# Designing a minibinder against a PIN domain protein

The target is a PIN domain-containing protein from Alicyclobacillaceae: MGLSNSFQGIRRIALDTNCFIYYIEGSPWSEQLGAIFSSIETGEISGVTSSITLLETLAQPIRQKKRHLADLYRQTVMQFPHLTLREVDTKIAYRSAELRADYPFLKSPDAIQLATGLIEEASAFLTNDVRIPDIEMQGLRIIRFEEL

The starting design is an 83-residue minibinder: DEEDIAEALPEVANSRRFRIMFRFKLFEFIDELEDRGGDATPDEIIELLIRFVEEIMEAFPGLLFPRLARRARRREEEEEEED

A model of the two together, with the target as the first chain:
Amino acid sequence: MGLSNSFQGIRRIALDTNCFIYYIEGSPWSEQLGAIFSSIETGEISGVTSSITLLETLAQPIRQKKRHLADLYRQTVMQFPHLTLREVDTKIAYRSAELRADYPFLKSPDAIQLATGLIEEASAFLTNDVRIPDIEMQGLRIIRFEEL
Amino acid sequence: DEEDIAEALPEVANSRRFRIMFRFKLFEFIDELEDRGGDATPDEIIELLIRFVEEIMEAFPGLLFPRLARRARRREEEEEEED
């Protein structure tokens, strides 16, 4: 597969939790995600994700008492070059509430990740979750893994 | 042929993606050994190791397998050194 042109004009991309899971654990999409993360690593684009990415990636390895796996997830998310880990503050929470009001089926973790992308001024949101609504009219383009 | 493949392997092994995924798979392998409480037989350890290798090759199929799969068709005429 050649490199996708779907990322032309994108300077900052928001990443949901599954982007990190598939990148770290390997998946059918791992090569495509590898290209995105490589672009973030070099600074060609910048990345952003919510601190709930830590909650969602760490809960299982912590429950299973697999500390070195939890450390790998934490280090990857917290130390990746040109990646902003945005805290869920009141501004994010309020924006998340607005998203859920507009899209009632949207679950809180998804709303928080989307709000994070909007507040951090990302132009794209990368996800494999088909339930995420199309909100491109708000300046955030939803990119699916199959578009990579 | 072999020179081209060998040069590509070091570059991939230095990539951040490879190092992270390799560590993930390695830690899963180690954790599974620990979950067996040191009672794993040599055959069970070998089985886990084979699965670890298979998962790495699945994640990097074009790089780890090109020397074995793609070069298999040239092997009768090409250099003999193993990967």
């Amino acid at each position: 597969m050649g490199l996708s042109n779907s990322f032309q004009g994108i300077r900052r991309i928001a990443l949901d939790t599954n982007c990190f899971i598939y990148y770290i654990e390997g998946s059918p999409w791992s090569e495509q995600l590898g290209a995105i993360f490589s672009s973030i690593e070099t600074g060609e684009i910048s990345g952003v994700t919510s601190s709930i990415t830590l909650l969602e990636t760490l809960a299982q390895p912590i429950r299973q008492k697999k500390r070195h796996l939890a450390d790998l997830y934490r280090q990857t998310v917290m130390q990746f070059p040109h990646l902003t880990l945005r805290e869920v503050d009141t501004k994010i929470a309020y924006r998340s509430a607005e998203l859920r009001a507009d899209y009632p089926f949207l679950k809180s973790p998804d709303a928080i990740q989307l709000a994070t992308g909007l507040i951090e001024e990302a132009s794209a949101f990368l996800t494999n979750d088909v339930r995420i609504p199309d909100i491109e009219m708000q300046g955030l383009r939803i990119i699916r893994f199959e578009e990579l | 042929d072999e020179e081209d493949i060998a040069e590509a392997l070091p570059e991939v092994a230095n990539s951040r993606r490879f190092r992270i995924m390799f560590r993930f798979k390695l830690f899963e392998f180690i954790d599974e050994l620990e979950d067996r409480g040191g009672d794993a037989t040599p055959d069970e350890i070998i089985e886990l190791l084979i699965r670890f290798v298979e998962e790495i090759m699945e994640a990097f199929p074009g790089l780890l397998f090109p020397r074995l799969a793609r070069r298999a068709r040239r092997r009768e005429e090409e250099e003999e050194e193993e990967d």

The site combines a helix end and loop around target Y23, I24 and G26 with a helical face carrying H68, L69 and L72. The binder lays its second helix across both, with I20, F24 and F27 forming a hydrophobic middle. At one end, binder R16 meets target E41, F80 and P81; at the other, binder D31 meets target K66 and H68.

All structures and outcomes here are computed, and none is a laboratory measurement. Each trial makes substitutions in the current lead, the best binder so far, and is compared with it.

Trial 1. What happens with E54R and A69R, at third-helix positions that make no lasting contact with the target? Prediction: affinity is higher, and this becomes the current lead. Neither arginine settles against the target, so the contacts do not explain the gain.

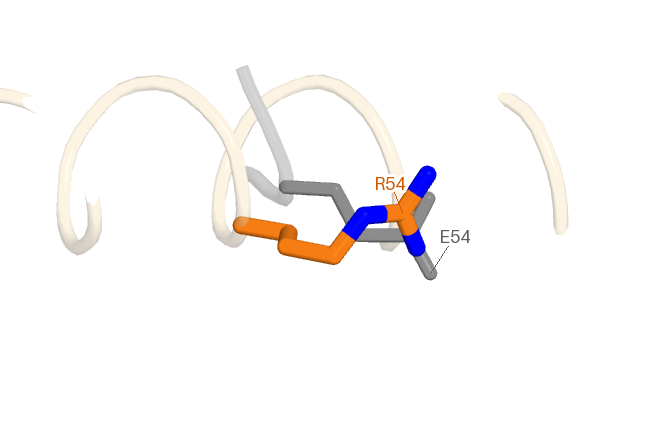
E54R, with the old side chain gray and the new one orange; target residues, blue in close-ups, are too distant to be drawn here. In every panel, a dashed line is a polar contact in that particular model; the description keeps to bonds found in a majority of the models.

Trial 2. What do R16N and I20A do? Binder R16 forms a salt bridge with target E41 and rests on F80 and P81, while binder I20 touches target Y23 and I24. Prediction: affinity is far lower, and the lead stays. The binder has no reliable placement, plausibly because the shorter side chains give up both a charge pair and hydrophobic packing.

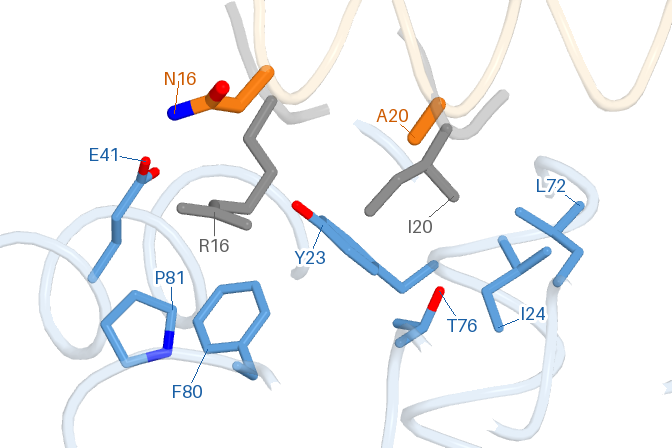
R16N and I20A, overlaid on the earlier pose, near target Y23, I24, E41, F80 and P81.

Trial 3. How about R23I with D31Q? Binder R23 lies against target L72, and binder D31 pairs with target K66 and hydrogen-bonds to H68. Prediction: much lower affinity, so both are discarded. No dependable binding arrangement emerges. Neutral glutamine cannot keep the salt bridge, which may matter, though the isoleucine could also be responsible.

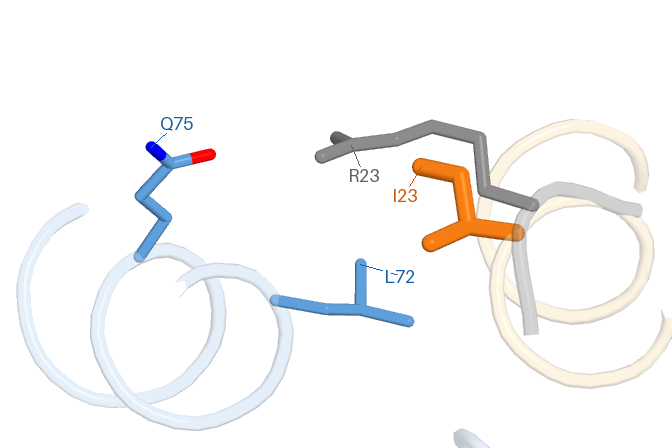
R23I, overlaid on the earlier pose, beside target L72 and Q75.

Trial 4. What follows from R16Y and R23K, which replace the arginines facing target E41 and L72, respectively? Prediction: affinity is far lower, and the lead is unchanged. The binder's position becomes uncertain. Lysine preserves a positive charge while tyrosine does not, making position 16 the likelier cause, but the two are not separated.

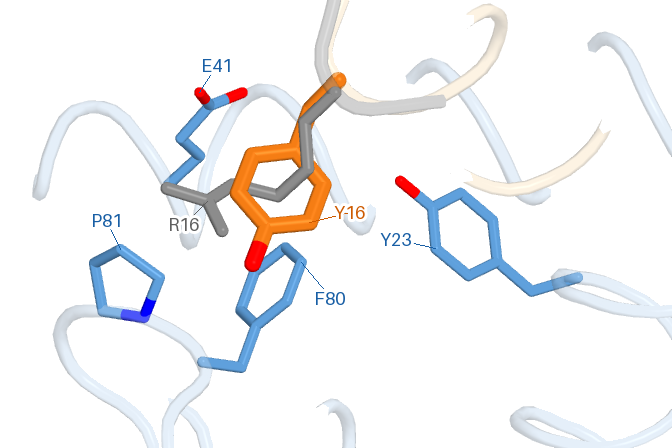
R16Y with target Y23, E41, F80 and P81.

Trial 5. What if R16K, R17Y and I20M come together? Binder R16 pairs with target E41, binder R17 touches target Y23 and bonds to the S30 backbone, and binder I20 covers target Y23 and I24. Prediction: this variant has much lower affinity and is dropped. It finds no convincing pose. Retaining charge at 16 and hydrophobicity at 20 is insufficient here, perhaps because side-chain shape also counts.

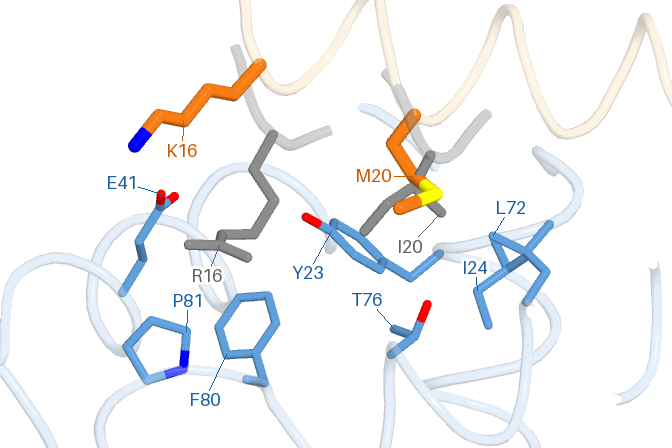
R16K and I20M, overlaid on the earlier pose, near target Y23, I24, E41 and F80.

Trial 6. How do R17S, R23S and D35N fare? The arginines contact target Y23, S30 and L72, while binder D35 only grazes target K66. Prediction: affinity is about the same, so the lead is retained. Binder S17 touches and hydrogen-bonds to target Y23, binder S23 still reaches target L72, and binder N35 bonds to the target Q64 backbone. New bonds may offset lost ones, including that from binder K25 to the target E25 backbone.

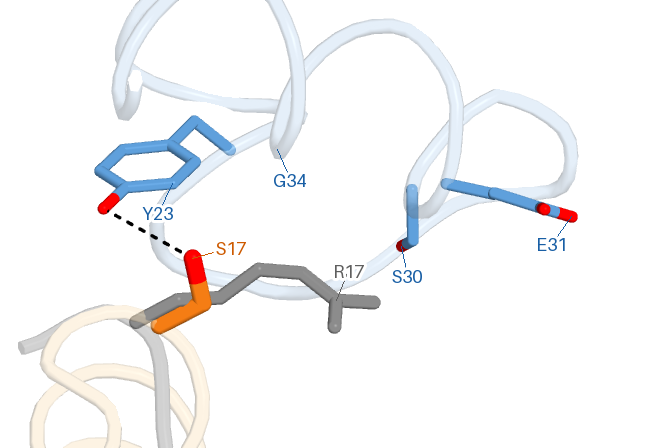
R17S with target Y23, S30, E31 and G34.

Trial 7. What is the effect of M21V, I30L and E34D? Binder M21 sits against target G26; the other two, further along the second helix, have no steady partner. Prediction: affinity is higher, and all three carry forward. Binder V21 keeps the contact, while L30 and D34 remain unengaged. Compact valine may suit the close approach to a glycine, although the gain belongs to the group.

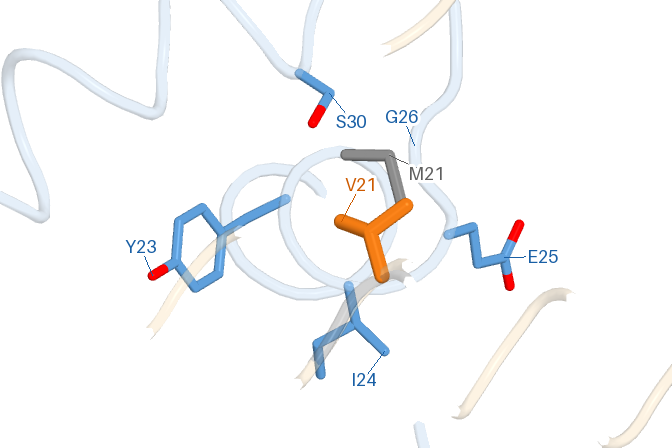
M21V beside target Y23, I24, E25, G26 and S30.

Trial 8. What does P61L do alone, replacing a third-helix proline that just brushes target E31? Prediction: higher affinity makes this the current lead. The leucine has no lasting target contact, but binder R17 gains bonds to the target Y22 and Y23 backbones and contact with W29, while losing a bond to S30. The benefit is probably indirect, perhaps because removing proline lets the binder settle differently.

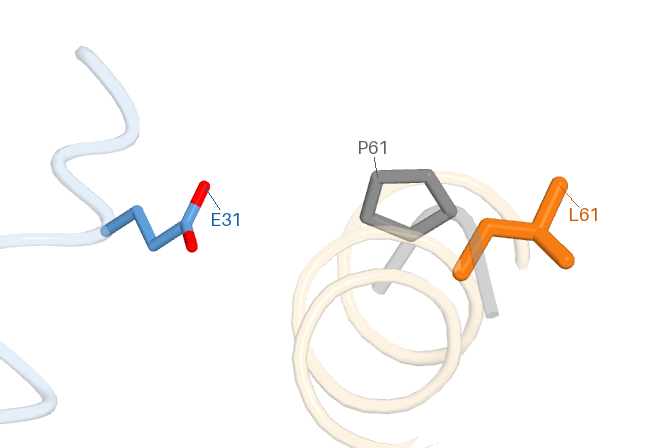
P61L with target E31.

Trial 9. Do N14G in the first helix and D35A in the second matter, given that neither old residue steadily touches the target? Prediction: affinity is higher, and both join the lead. The new residues also stay unengaged, leaving no explanation in the contacts.

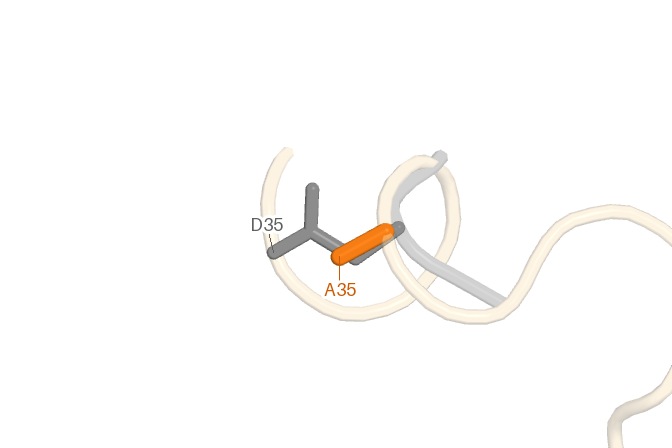
D35A, with no target residue near enough to draw.

Trial 10. What comes of R17Q, V21Q and K25H? Binder R17 contacts target Y22, Y23, W29 and S30, binder V21 touches target G26, and binder K25 bonds to target S27 and the E25 backbone. Prediction: affinity is lower, so the lead stands. Both glutamines hydrogen-bond to target S30, but the histidine only skims target E25. Binder D31 loses its salt bridge, and binder A59 and L63 leave target W29. Those losses seem to outweigh the gains, which include a salt bridge from binder R70 to target E31.

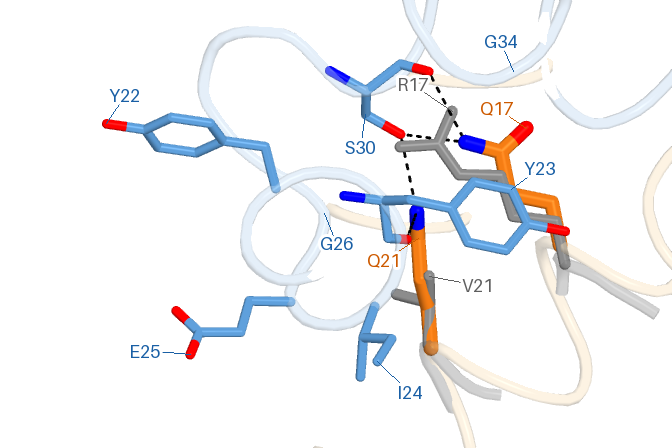
R17Q and V21Q among target Y22, Y23, G26 and S30.

Trial 11. How does the binder respond to F27A and I46R? Its F27 rests on target H68 and L69, while its I46 has no regular target contact. Prediction: lower affinity, and neither is kept. Alanine reaches only target H68, the pose shifts, and binder R16 slips off target F80 and P81. The aromatic ring may help seat the helix, though I46R could also disturb the binder.

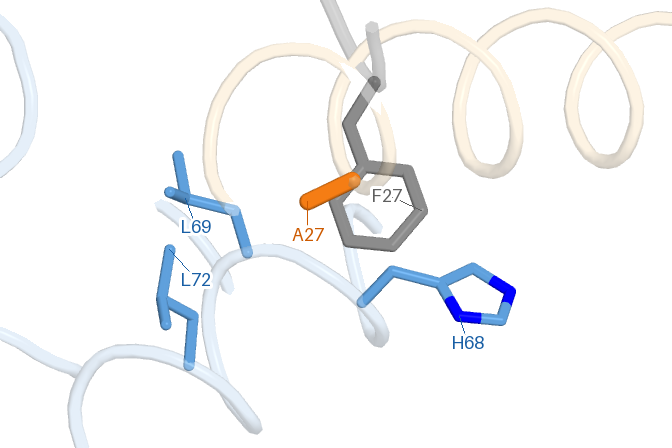
F27A facing target H68, L69 and L72.

Trial 12. What about D4A with V21R? Binder D4 has no steady target partner, and binder V21 lies against target G26. Prediction: affinity is far lower, and the variant is set aside. Binder R21 keeps that contact and bonds to the target Y23 backbone, while binder R17 loses its bonds to the target Y22 and Y23 backbones and its contact with W29. The arginines may be competing for the same spot.

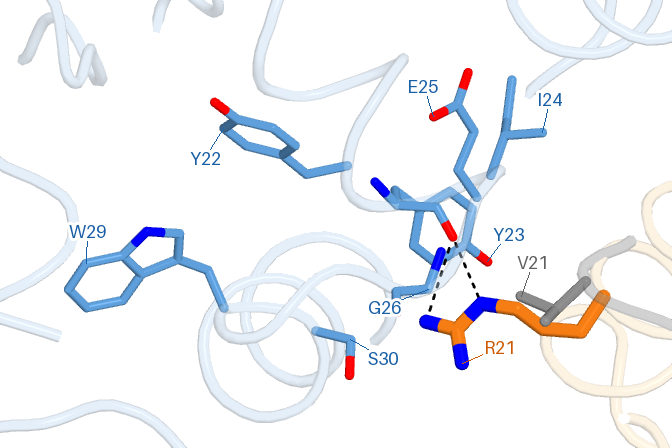
V21R with target Y22, Y23, G26 and W29.

Trial 13. What happens when V21R, at the contact with target G26, is instead paired with A6E, at an unengaged first-helix position? Prediction: affinity is again much lower than the lead's. Binder R21 takes up the target Y23 backbone, and binder R17 loses the same contacts. The repetition points toward the shared substitution.

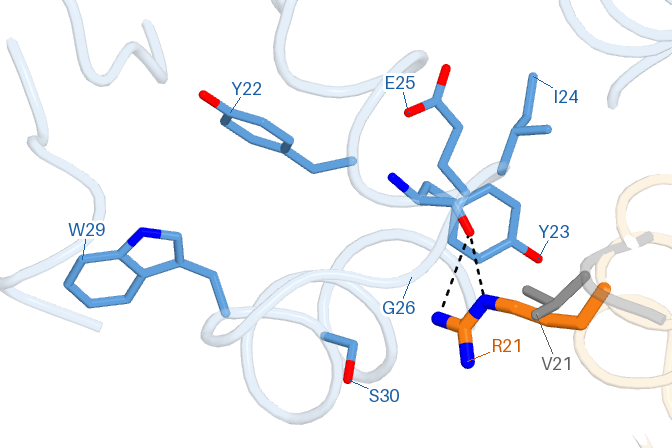
V21R near target Y23, G26, W29 and S30.

Trial 14. And V21R with E55N and R70K? Binder V21 touches target G26, binder E55 has no lasting partner, and binder R70 grazes target M1. Prediction: far lower affinity leaves the lead in place. Contacts at 55 and 70 are unchanged, while binder R21 again bonds to the target Y23 backbone as binder R17 lets go, strengthening the case for competition.

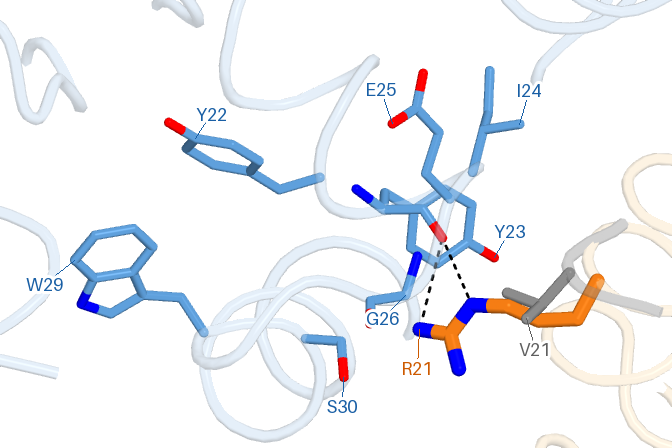
V21R alongside target Y22, Y23, I24 and G26.

Trial 15. What results from I20M, F24E and A59M? Binder I20 touches target I24, binder F24 nestles among target I24, E25, L69 and L72, and binder A59 meets target W29. Prediction: affinity is much lower, and none is adopted. The binder cannot be placed with confidence. Putting a carboxylate into a largely hydrophobic patch is a likely cause, though the methionines may contribute.

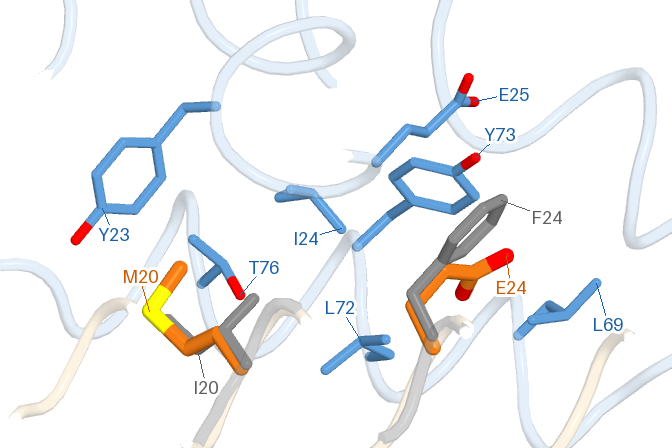
F24E and I20M, overlaid on the earlier pose, near target I24, E25, L69 and L72.

Trial 16. Where do R16E, V21I and G62S take the design? The old residues respectively pair with target E41, touch G26 and brush W29. Prediction: affinity ends up far lower, so the lead holds. Isoleucine keeps the G26 contact, but the pose shifts. Binder E16 hydrogen-bonds to target S38 and lies close to E41, suggesting that repulsion has replaced attraction.

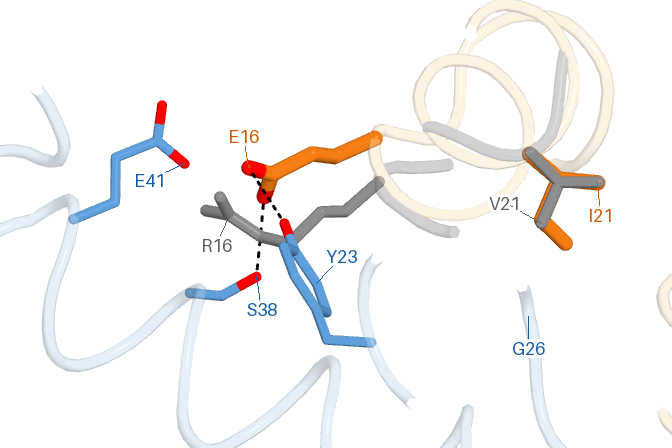
R16E and V21I, with the old binder overlaid on the new pose, near target Y23, G26, S38 and E41.

Trial 17. How do V21R and F27A combine, replacing the valine at target G26 and the ring at target H68 and L69? Prediction: affinity is lower, and the pair is dropped. Binder R21 bonds to the target Y23 and I24 backbones, binder R17 releases target Y22 and Y23, and the alanine touches only target H68. Competition and lost packing may both contribute, but the contacts do not clearly explain why the drop is milder than in the other V21R trials.

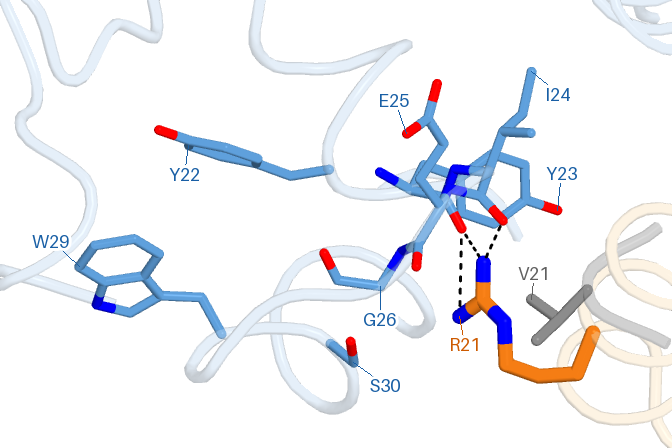
V21R with target Y22, Y23, I24 and G26.

Trial 18. What do R16S, K25L and D31E bring? The arginine pairs with target E41, the lysine bonds to target E25 and S27, and the aspartate engages target K66 and H68. Prediction: much lower affinity, with no change of lead. No trustworthy pose remains. Serine cannot form the salt bridge, leucine's side chain cannot hydrogen-bond, and glutamate moves its charge outward, so any of them could be responsible.

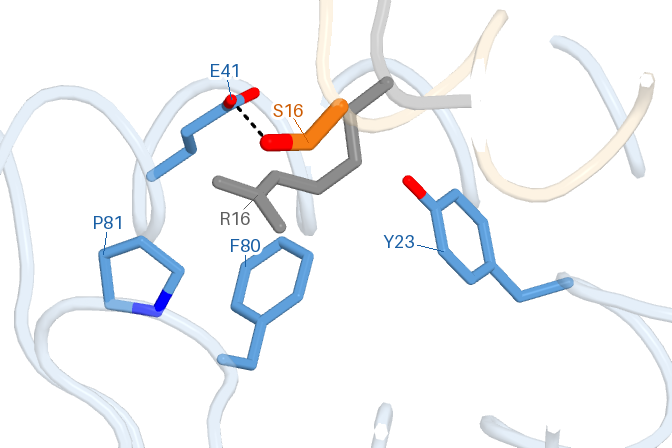
R16S with target Y23, E41, F80 and P81.

Trial 19. How do R16K and F24L compare with the lead? Binder R16 contacts target E41, F80 and P81, and binder F24 contacts target I24, E25, L69 and L72. Prediction: affinity is far lower, and neither carries forward. The binder's placement is unresolved even though charge and hydrophobicity are conserved. This suggests that arginine's reach, phenylalanine's broad ring, or both are important.

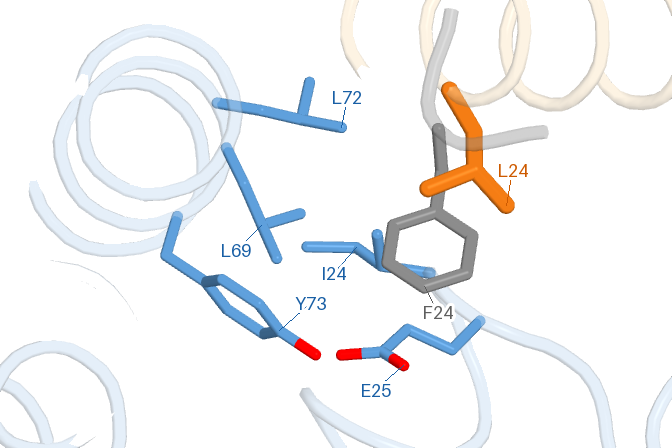
F24L among target I24, E25, L69, L72 and Y73.

The best design overall comes from trial 9 and carries N14G, M21V, I30L, E34D, D35A, E54R, P61L and A69R. Its predicted affinity is far higher than the starting design's, and its interface is modelled with confidence.

Its sequence is: DEEDIAEALPEVAGSRRFRIVFRFKLFEFLDELDARGGDATPDEIIELLIRFVREIMEAFLGLLFPRLRRRARRREEEEEEED

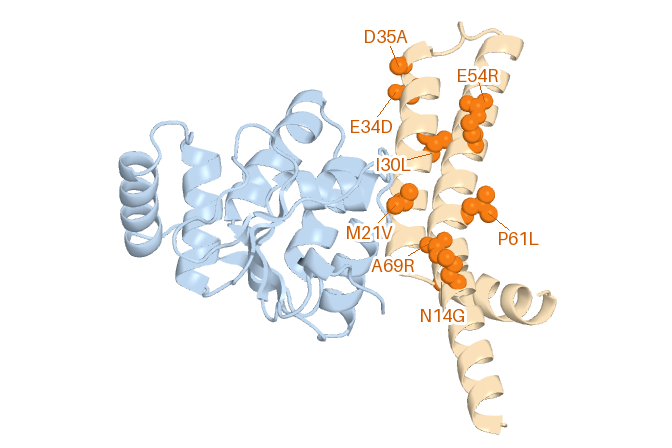
The final complex, with the target pale blue, the binder pale orange and side chains that differ from the start shown as orange spheres.

For this target, the predictions favor a binder helix with a hydrophobic middle and charged ends. In the middle, binder I20, F24 and F27 cover target I24, H68, L69 and L72, with aromatic rings preferred at 24 and 27. At the ends, arginine at 16 pairs with target E41 while resting on F80 and P81, and aspartate at 31 engages target K66 and H68. These preferences are inferred from grouped substitutions, but every variant replacing R16, even with lysine, has far lower predicted affinity.

Around the target's G26 loop, the predictions favor compact valine at binder position 21, with binder R17 and K25 supplying hydrogen bonds to the target backbone. Positions 17 and 23 have some latitude, accepting serine in one combination. The third helix adds support, with binder A59 and L63 against target W29 and binder P66 and R69 at target E31, the arginine forming a salt bridge in the final model. Leucine is preferred to proline at 61 despite making no steady contact. The predictions argue against arginine at 21, acidic side chains at 16 or 24, and shrinking the hydrophobic residues at the center of the interface.